# Designing a minibinder for a bacterial DUF6036 domain-containing protein

Target sequence: MAVPDEPDFAAILARVARALNGGQIPFMVIGGQAVLVHGEPRLTQDIDLTVGLSIDRLPDVLAACDQASLSSLPDDVERFVHETFVLPVADRATGTRVDLIFSETPYEAAAIQRADVIEVAGAAVPFATAEDLLLHKLFAGRPRDIEDAEGIVRRKGGDLDWSYVSTWAEAFSEVPGREEMPAQVARLRRR

Starting binder: RVKELLQEYLNDDDIKAEDFRPIIDELLEEARKEGYSEETISLIKFLKIIAHKERKDFAEPKF

All structures and binding outcomes here come from computational prediction, not measurement.

## The binder's third helix

The starting binder is the first baseline. Its Phe46 rests against the target's Ser103, Glu108, His136 and Phe139, while Leu10 and Glu39 only graze the target's Arg178 and Trp168, respectively. True or false: L10F, E39K and F46Q together would favor binding.

False; predicted binding is weaker, and the variant has no reliable placement on the target. Putting a polar amide where a ring lay against Phe139 is a plausible cost, although the other mutations may contribute.

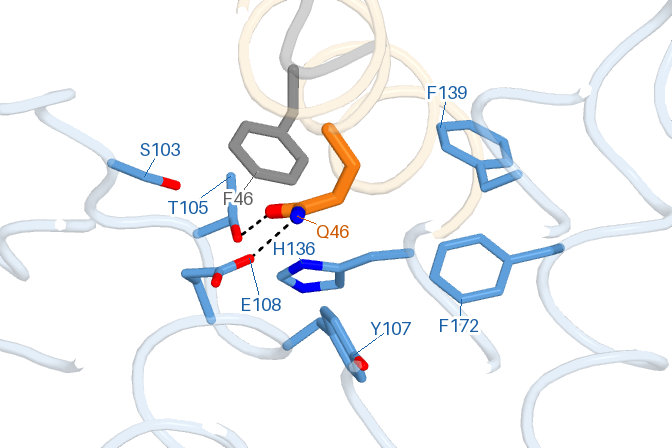
F46Q is shown near the target's Glu108, His136 and Phe139, with the old side chain gray, the new one orange and target residues blue. Only one of the repeated predictions is pictured each time, with dashes for its possible hydrogen bonds; the description keeps to bonds found in a majority of the models.

One turn beyond Phe46, the binder's Ile49 leans on the target's Phe85. Is a variant with F46Y and I49L worth pursuing?

No, it is predicted to bind worse, and its position is uncertain. Both mutations look conservative, but tyrosine adds a hydroxyl that needs a partner, and leucine branches differently from isoleucine. Either might spoil a close fit.

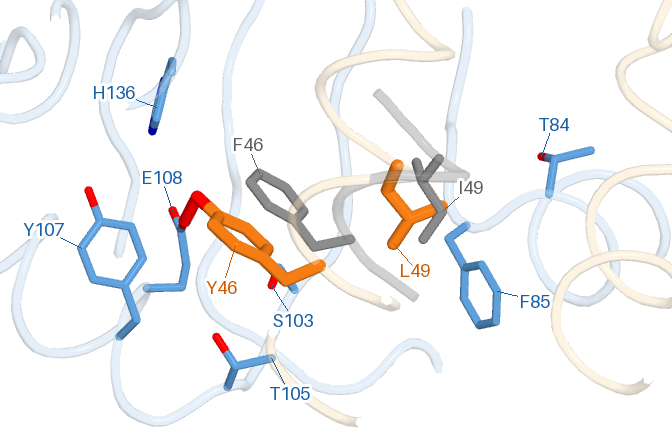
F46Y and I49L are shown with the target's Phe85, Tyr107, Glu108 and His136.

## The binder's tail and the target's Phe80 patch

The binder's Pro61 sits among the target's Leu73, Pro74, Phe80 and Pro88, whereas Glu60 has no lasting contact. Does a variant with E60K and P61A retain, exceed or fall short of the baseline's binding?

It roughly retains the predicted binding, and the baseline stays. Neither new residue holds on to the target, but the binder's Phe63 now reaches Leu73 and Pro74, and its Ile24 meets Phe85. Another nonpolar residue in the tail can apparently stand in for the proline.

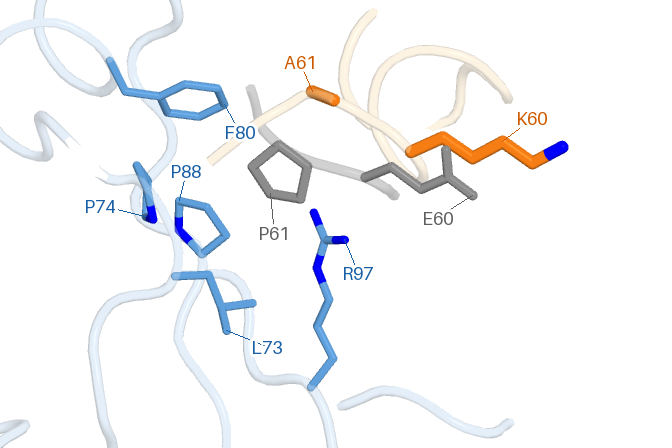
P61A and E60K are shown near the target's Leu73, Pro74, Phe80 and Pro88.

The binder's Phe58 lies against the target's Phe80, Thr84 and Val86, and its backbone hydrogen-bonds to Arg97. Ile44 contacts the target's Val175, and Glu18 brushes Arg79 and Glu83. True or false: E18L, I44S and F58P would improve on the baseline.

False; predicted binding falls sharply, with no dependable docked structure. Serine gives up nonpolar surface, while proline removes a ring and constrains the backbone. The damage may come from both, but no mutation is isolated.

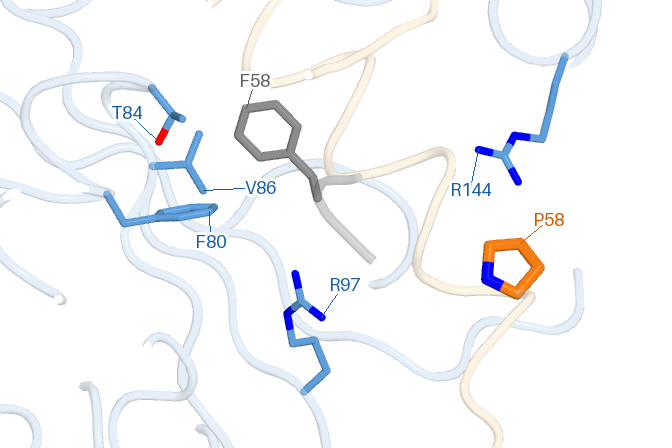
F58P, overlaid on the baseline's pose, is shown with the target's Phe80, Thr84, Val86 and Arg97.

A17Y, I44Y and P61Y replace binder residues that respectively skim the target's Phe80, Glu83 and Thr84, touch Val175, and occupy the patch around Leu73. Is this variant worth pursuing?

No, modelled binding is worse and the arrangement unresolved. Tyrosine is larger than each residue it replaces, so crowding is possible, though its location is unknown.

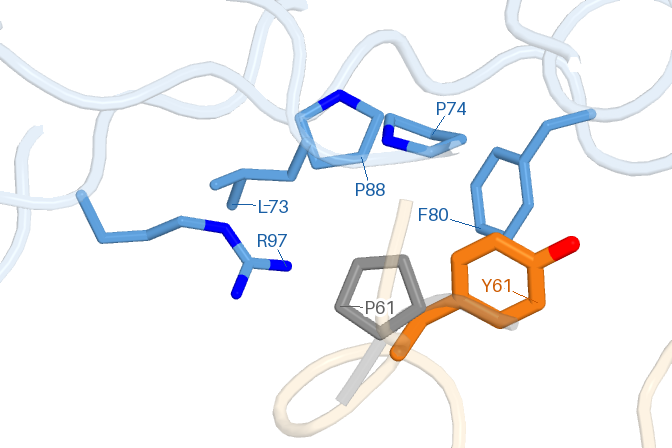
P61Y, overlaid on the baseline's pose, is shown with the target's Leu73, Pro74, Phe80 and Pro88.

## Across the binder's helices

The binder's Lys53 forms a salt bridge with the target's Asp48 and lies along Ile101. Leu10 is just within reach of the target's Arg178, and Phe58 sits by Phe80. How does a variant with L10H, K53R and F58Y compare with the baseline?

Its predicted binding is about equal, so it is not adopted. The binder shifts: His10 hydrogen-bonds to the target's Arg178 and the backbone of Ala140, while Arg53 pairs with Glu108, hydrogen-bonds to Thr50 and touches Ile30 and Ile101. Tyr58 keeps only a faint contact with Arg97, and the binder's Val2 and Leu6 leave Pro176. The new polar bonds seem to be offset by lost packing.

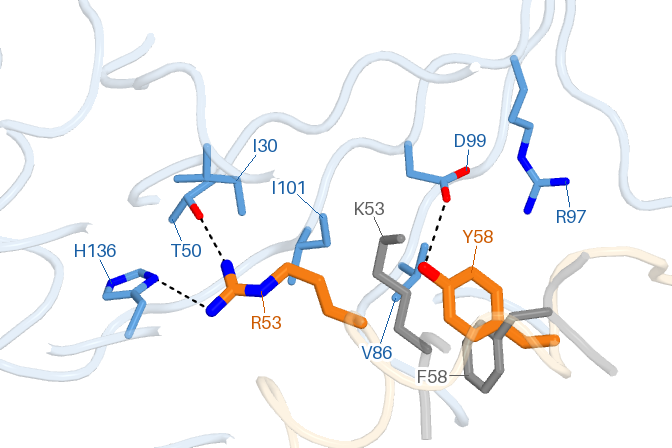
K53R and F58Y are shown with the target's Ile30, Thr50, Arg97 and Ile101.

The binder's Phe20 contacts the target's Thr84, Leu47 contacts Phe139 and Arg178, and Phe63 grazes Asp75. True or false: F20L, L47I and F63E would strengthen binding.

False; predicted binding is essentially unaffected, and the baseline stands. Leu20 keeps Thr84 and Ile47 keeps Phe139, suggesting that similar nonpolar side chains can serve, while Glu63 finds no stable partner. Gains elsewhere, including a salt bridge from the binder's Asp13 to Arg142, may balance losses such as the one from its Lys53 to Asp48.

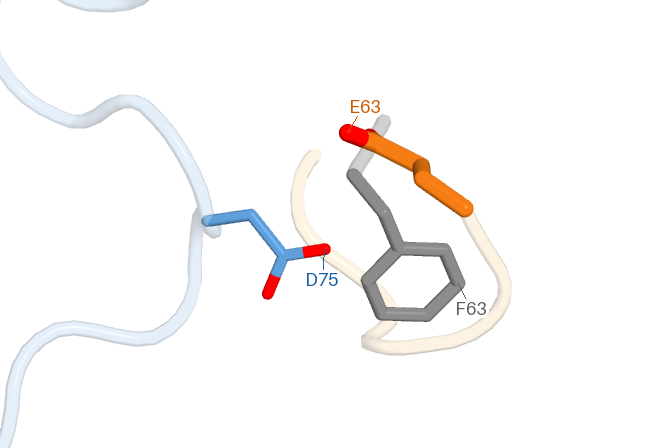
F63E is shown beside the target's Asp75.

The binder's Arg21 hydrogen-bonds to the backbone of the target's His82 and Glu83 and rests on Phe85. Phe20 touches the target's Thr84, and Lys62 skims Asp75 and Phe80. Is a variant with F20M, R21P and K62H worth pursuing?

No, it is expected to bind worse, and no trustworthy complex emerges. R21P is a reasonable suspect, since proline has neither arginine's reach nor a backbone NH and can distort a helix. Its effect cannot be separated from the others.

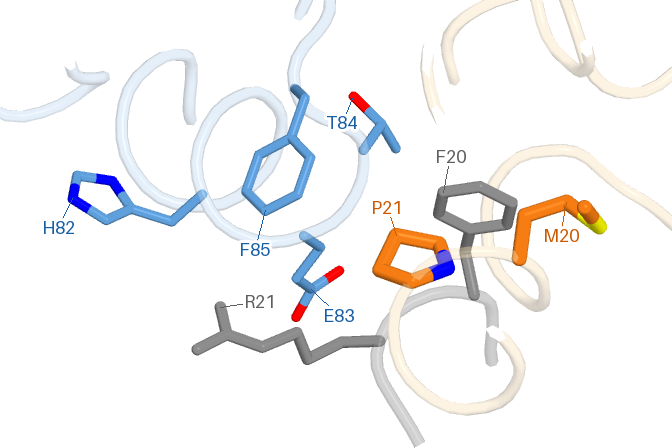
R21P and F20M are shown with the target's His82, Glu83, Thr84 and Phe85.

## The length of the third helix

The binder's Leu43 nestles against the target's Phe172, Ile49 meets Phe85, and Arg55 lightly touches Arg142. Do L43Y, I49F and R55I together retain, exceed or fall short of the baseline's binding?

They fall short in the prediction, leaving the binder without a settled position. Aromatic rings may be too bulky for sites that suit leucine and isoleucine.

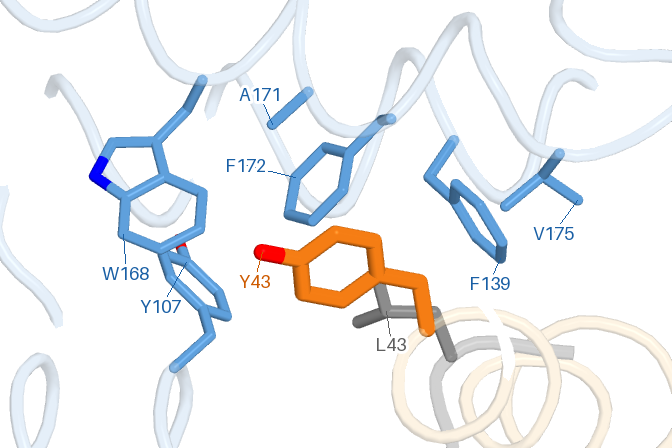
L43Y is shown among the target's Tyr107, Phe139, Trp168 and Phe172.

Consider L43R alone, replacing the binder's leucine beside the target's Phe172. True or false: this mutation would favor binding.

False; it weakens predicted binding, and the docking is again uncertain. Here a single mutation is responsible. Together with the Tyr43 variant, it suggests that this aromatic neighborhood prefers a compact nonpolar side chain to a larger one with a polar tip.

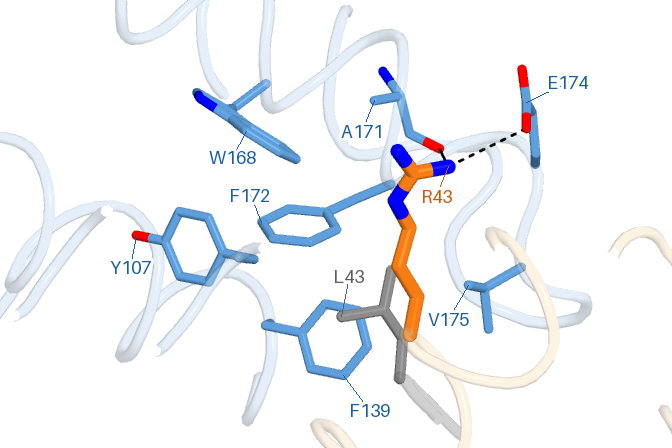
L43R is shown among the target's Phe139, Trp168, Phe172 and Val175.

The binder's Glu54, at the end of this helix, makes no persistent contact with the target. Is E54N worth pursuing?

Yes, it is predicted to bind better and becomes the baseline. Asn54 settles against the target's Arg142, which also gains a salt bridge with the binder's Asp13. A shorter, neutral side chain may fit this edge better. The salt bridge alone is an unlikely explanation, since it also appeared in the F20L variant without a net gain.

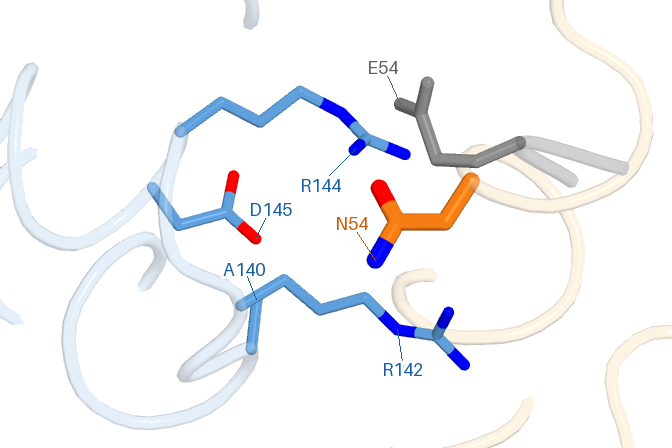
E54N is shown with the target's Ala140, Arg142, Arg144 and Asp145.

In this baseline, the binder's Lys3 touches the target's Pro176, Glu39 has no regular partner, and Phe46 contacts Tyr107, His136, Phe139 and Phe172. Does adding K3R, E39L and F46M retain, exceed or fall short of its binding?

The variant exceeds it in predicted binding, and all three mutations carry forward. Arg3 keeps Pro176 and adds a salt bridge to the target's Glu179. Leu39 covers Pro106 and Trp168, and Met46 fits against Tyr107, Glu108, His136 and Phe139. Methionine is nonpolar but flexible, which may suit this pocket, though any of the three could drive the gain. The binder's Asp13 loses its salt bridge.

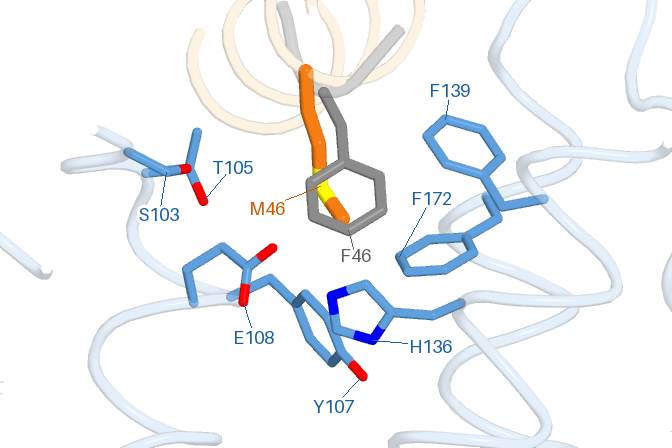
F46M is shown with the target's Tyr107, Glu108, His136 and Phe139.

## Around the target's Phe85 and Glu108

The binder's Ile24 only skims the target's Phe85, while Pro61 still contacts Leu73, Pro74, Phe80 and Pro88. True or false: I24M and P61Q would favor binding over the baseline.

True according to the prediction, and this variant is the new baseline. Met24 remains at the fringe of Phe85, Gln61 only brushes the target's Arg97, and the binder's Phe63 gains contact with Arg97. These contacts do not readily explain the improvement, although removing proline may let the tail rearrange.

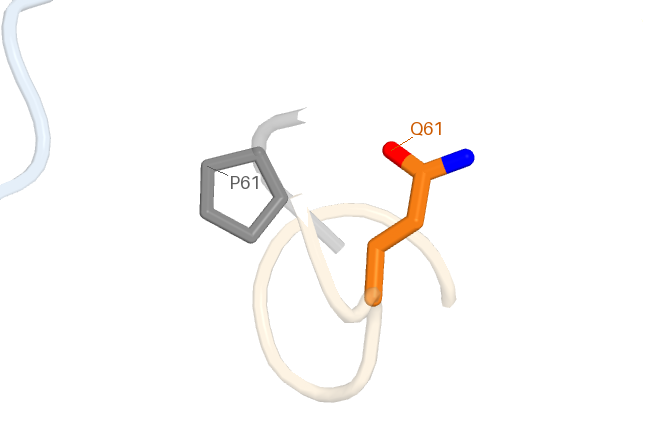
P61Q is shown with the old binder overlaid on the new pose and no target residue close enough to draw.

The binder's Met46 fills the pocket by the target's His136 and Phe139, Ile49 rests on Phe85, and Glu18 grazes Arg79 and Glu83. Is a variant with E18Y, M46R and I49P worth pursuing?

No, its computed binding is worse. Arg46 forms a salt bridge with the target's Glu108, hydrogen-bonds to Ser103 and keeps Phe139, but loses Tyr107 and His136. Pro49 touches Phe85 and Ile101, Tyr18 makes no firm contact, and the binder's Arg21 lets go of His82 and Phe85. Burying a charge and putting proline inside a helix may cost more than the new bonds return.

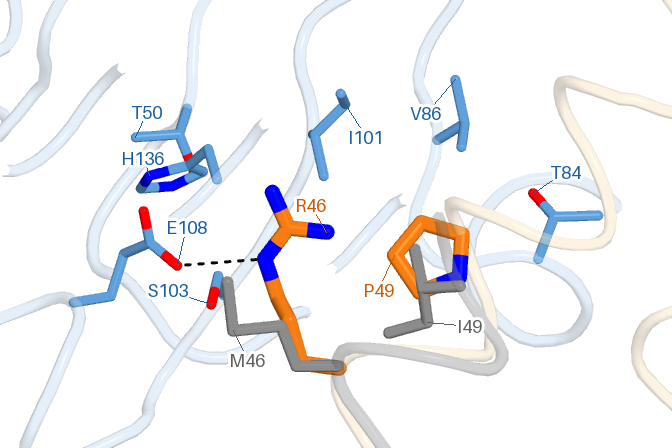
M46R and I49P are shown with the target's Ile101, Ser103, Glu108 and His136.

The binder's Ala17 now contacts the target's Phe80, while its Asn11 and Lys48 have no consistent partners. Do N11D, A17P and K48A retain, exceed or fall short of the baseline's binding?

They exceed it in the model and are carried forward. Pro17 keeps Phe80, Asp11 and Ala48 stay unengaged, and the binder's Met24 now rests properly on Phe85. Proline is often tolerated near the start of a helix and may steady this one, but the contacts leave the cause open.

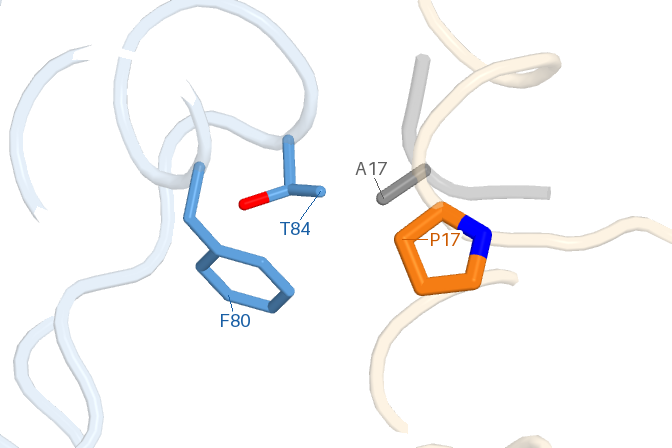
A17P is shown beside the target's Phe80 and Thr84.

The binder's Arg3 touches the target's Pro176 and pairs with Glu179, Phe20 covers Thr84 and Phe85, and Met46 occupies the pocket by Phe139. True or false: R3L, F20A and M46D would favor binding.

False; predicted binding declines, so the baseline is kept. Leu3 retains Pro176 without the salt bridge, and Ala20 merely brushes Glu83. Asp46 hydrogen-bonds to the target's Ser103 and Thr105 but brings its negative charge close to Glu108, and the binder's Ile50 leaves Ala140. Repulsion and lost nonpolar contact probably both contribute.

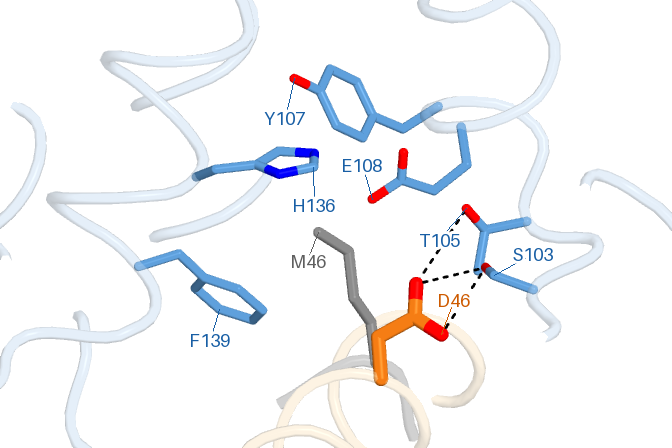
M46D is shown with the target's Ser103, Thr105, Glu108 and Phe139.

## What the target favors

The best design carries K3R, N11D, A17P, I24M, E39L, F46M, K48A, E54N and P61Q. Its interface is confidently modelled, and its predicted binding is far better than the starting binder's.

Final binder: RVRELLQEYLDDDDIKPEDFRPIMDELLEEARKEGYSELTISLIKMLAIIAHKNRKDFAEQKF

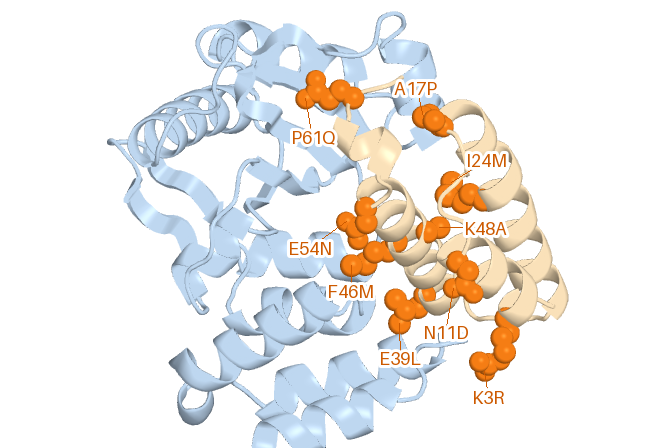
The final complex is shown with the target pale blue, the binder pale orange and the side chains that differ from the start as orange spheres.

The predictions favor a nonpolar face on the binder's third helix: Leu39 against the target's Pro106 and Trp168, Leu43 against Phe172, Ile44 against Val175, and Met46 and Leu47 against Phe139. The binder's Phe20, Met24 and Ile49 gather around the target's Phe85. In the tail, Phe58 contacts Phe80 and Val86, while Phe63 covers the patch that Pro61 once held.

Around this core, the favored design has Arg3 paired with the target's Glu179, Lys53 paired with Asp48 and Asp99, Arg21 bonded to the backbone at His82 and Glu83, and a neutral Asn54 beside Arg142.

The predictions disfavor variants with polar or charged side chains at binder position 46, arginine or tyrosine at 43, serine or tyrosine at 44, any tested replacement of Ile49, and proline at 21 or 58. Only E54N and L43R are tested alone, so the other preferences are inferred from combinations. Overall, the models favor preserving snug nonpolar contact and adding polar bonds at its edges.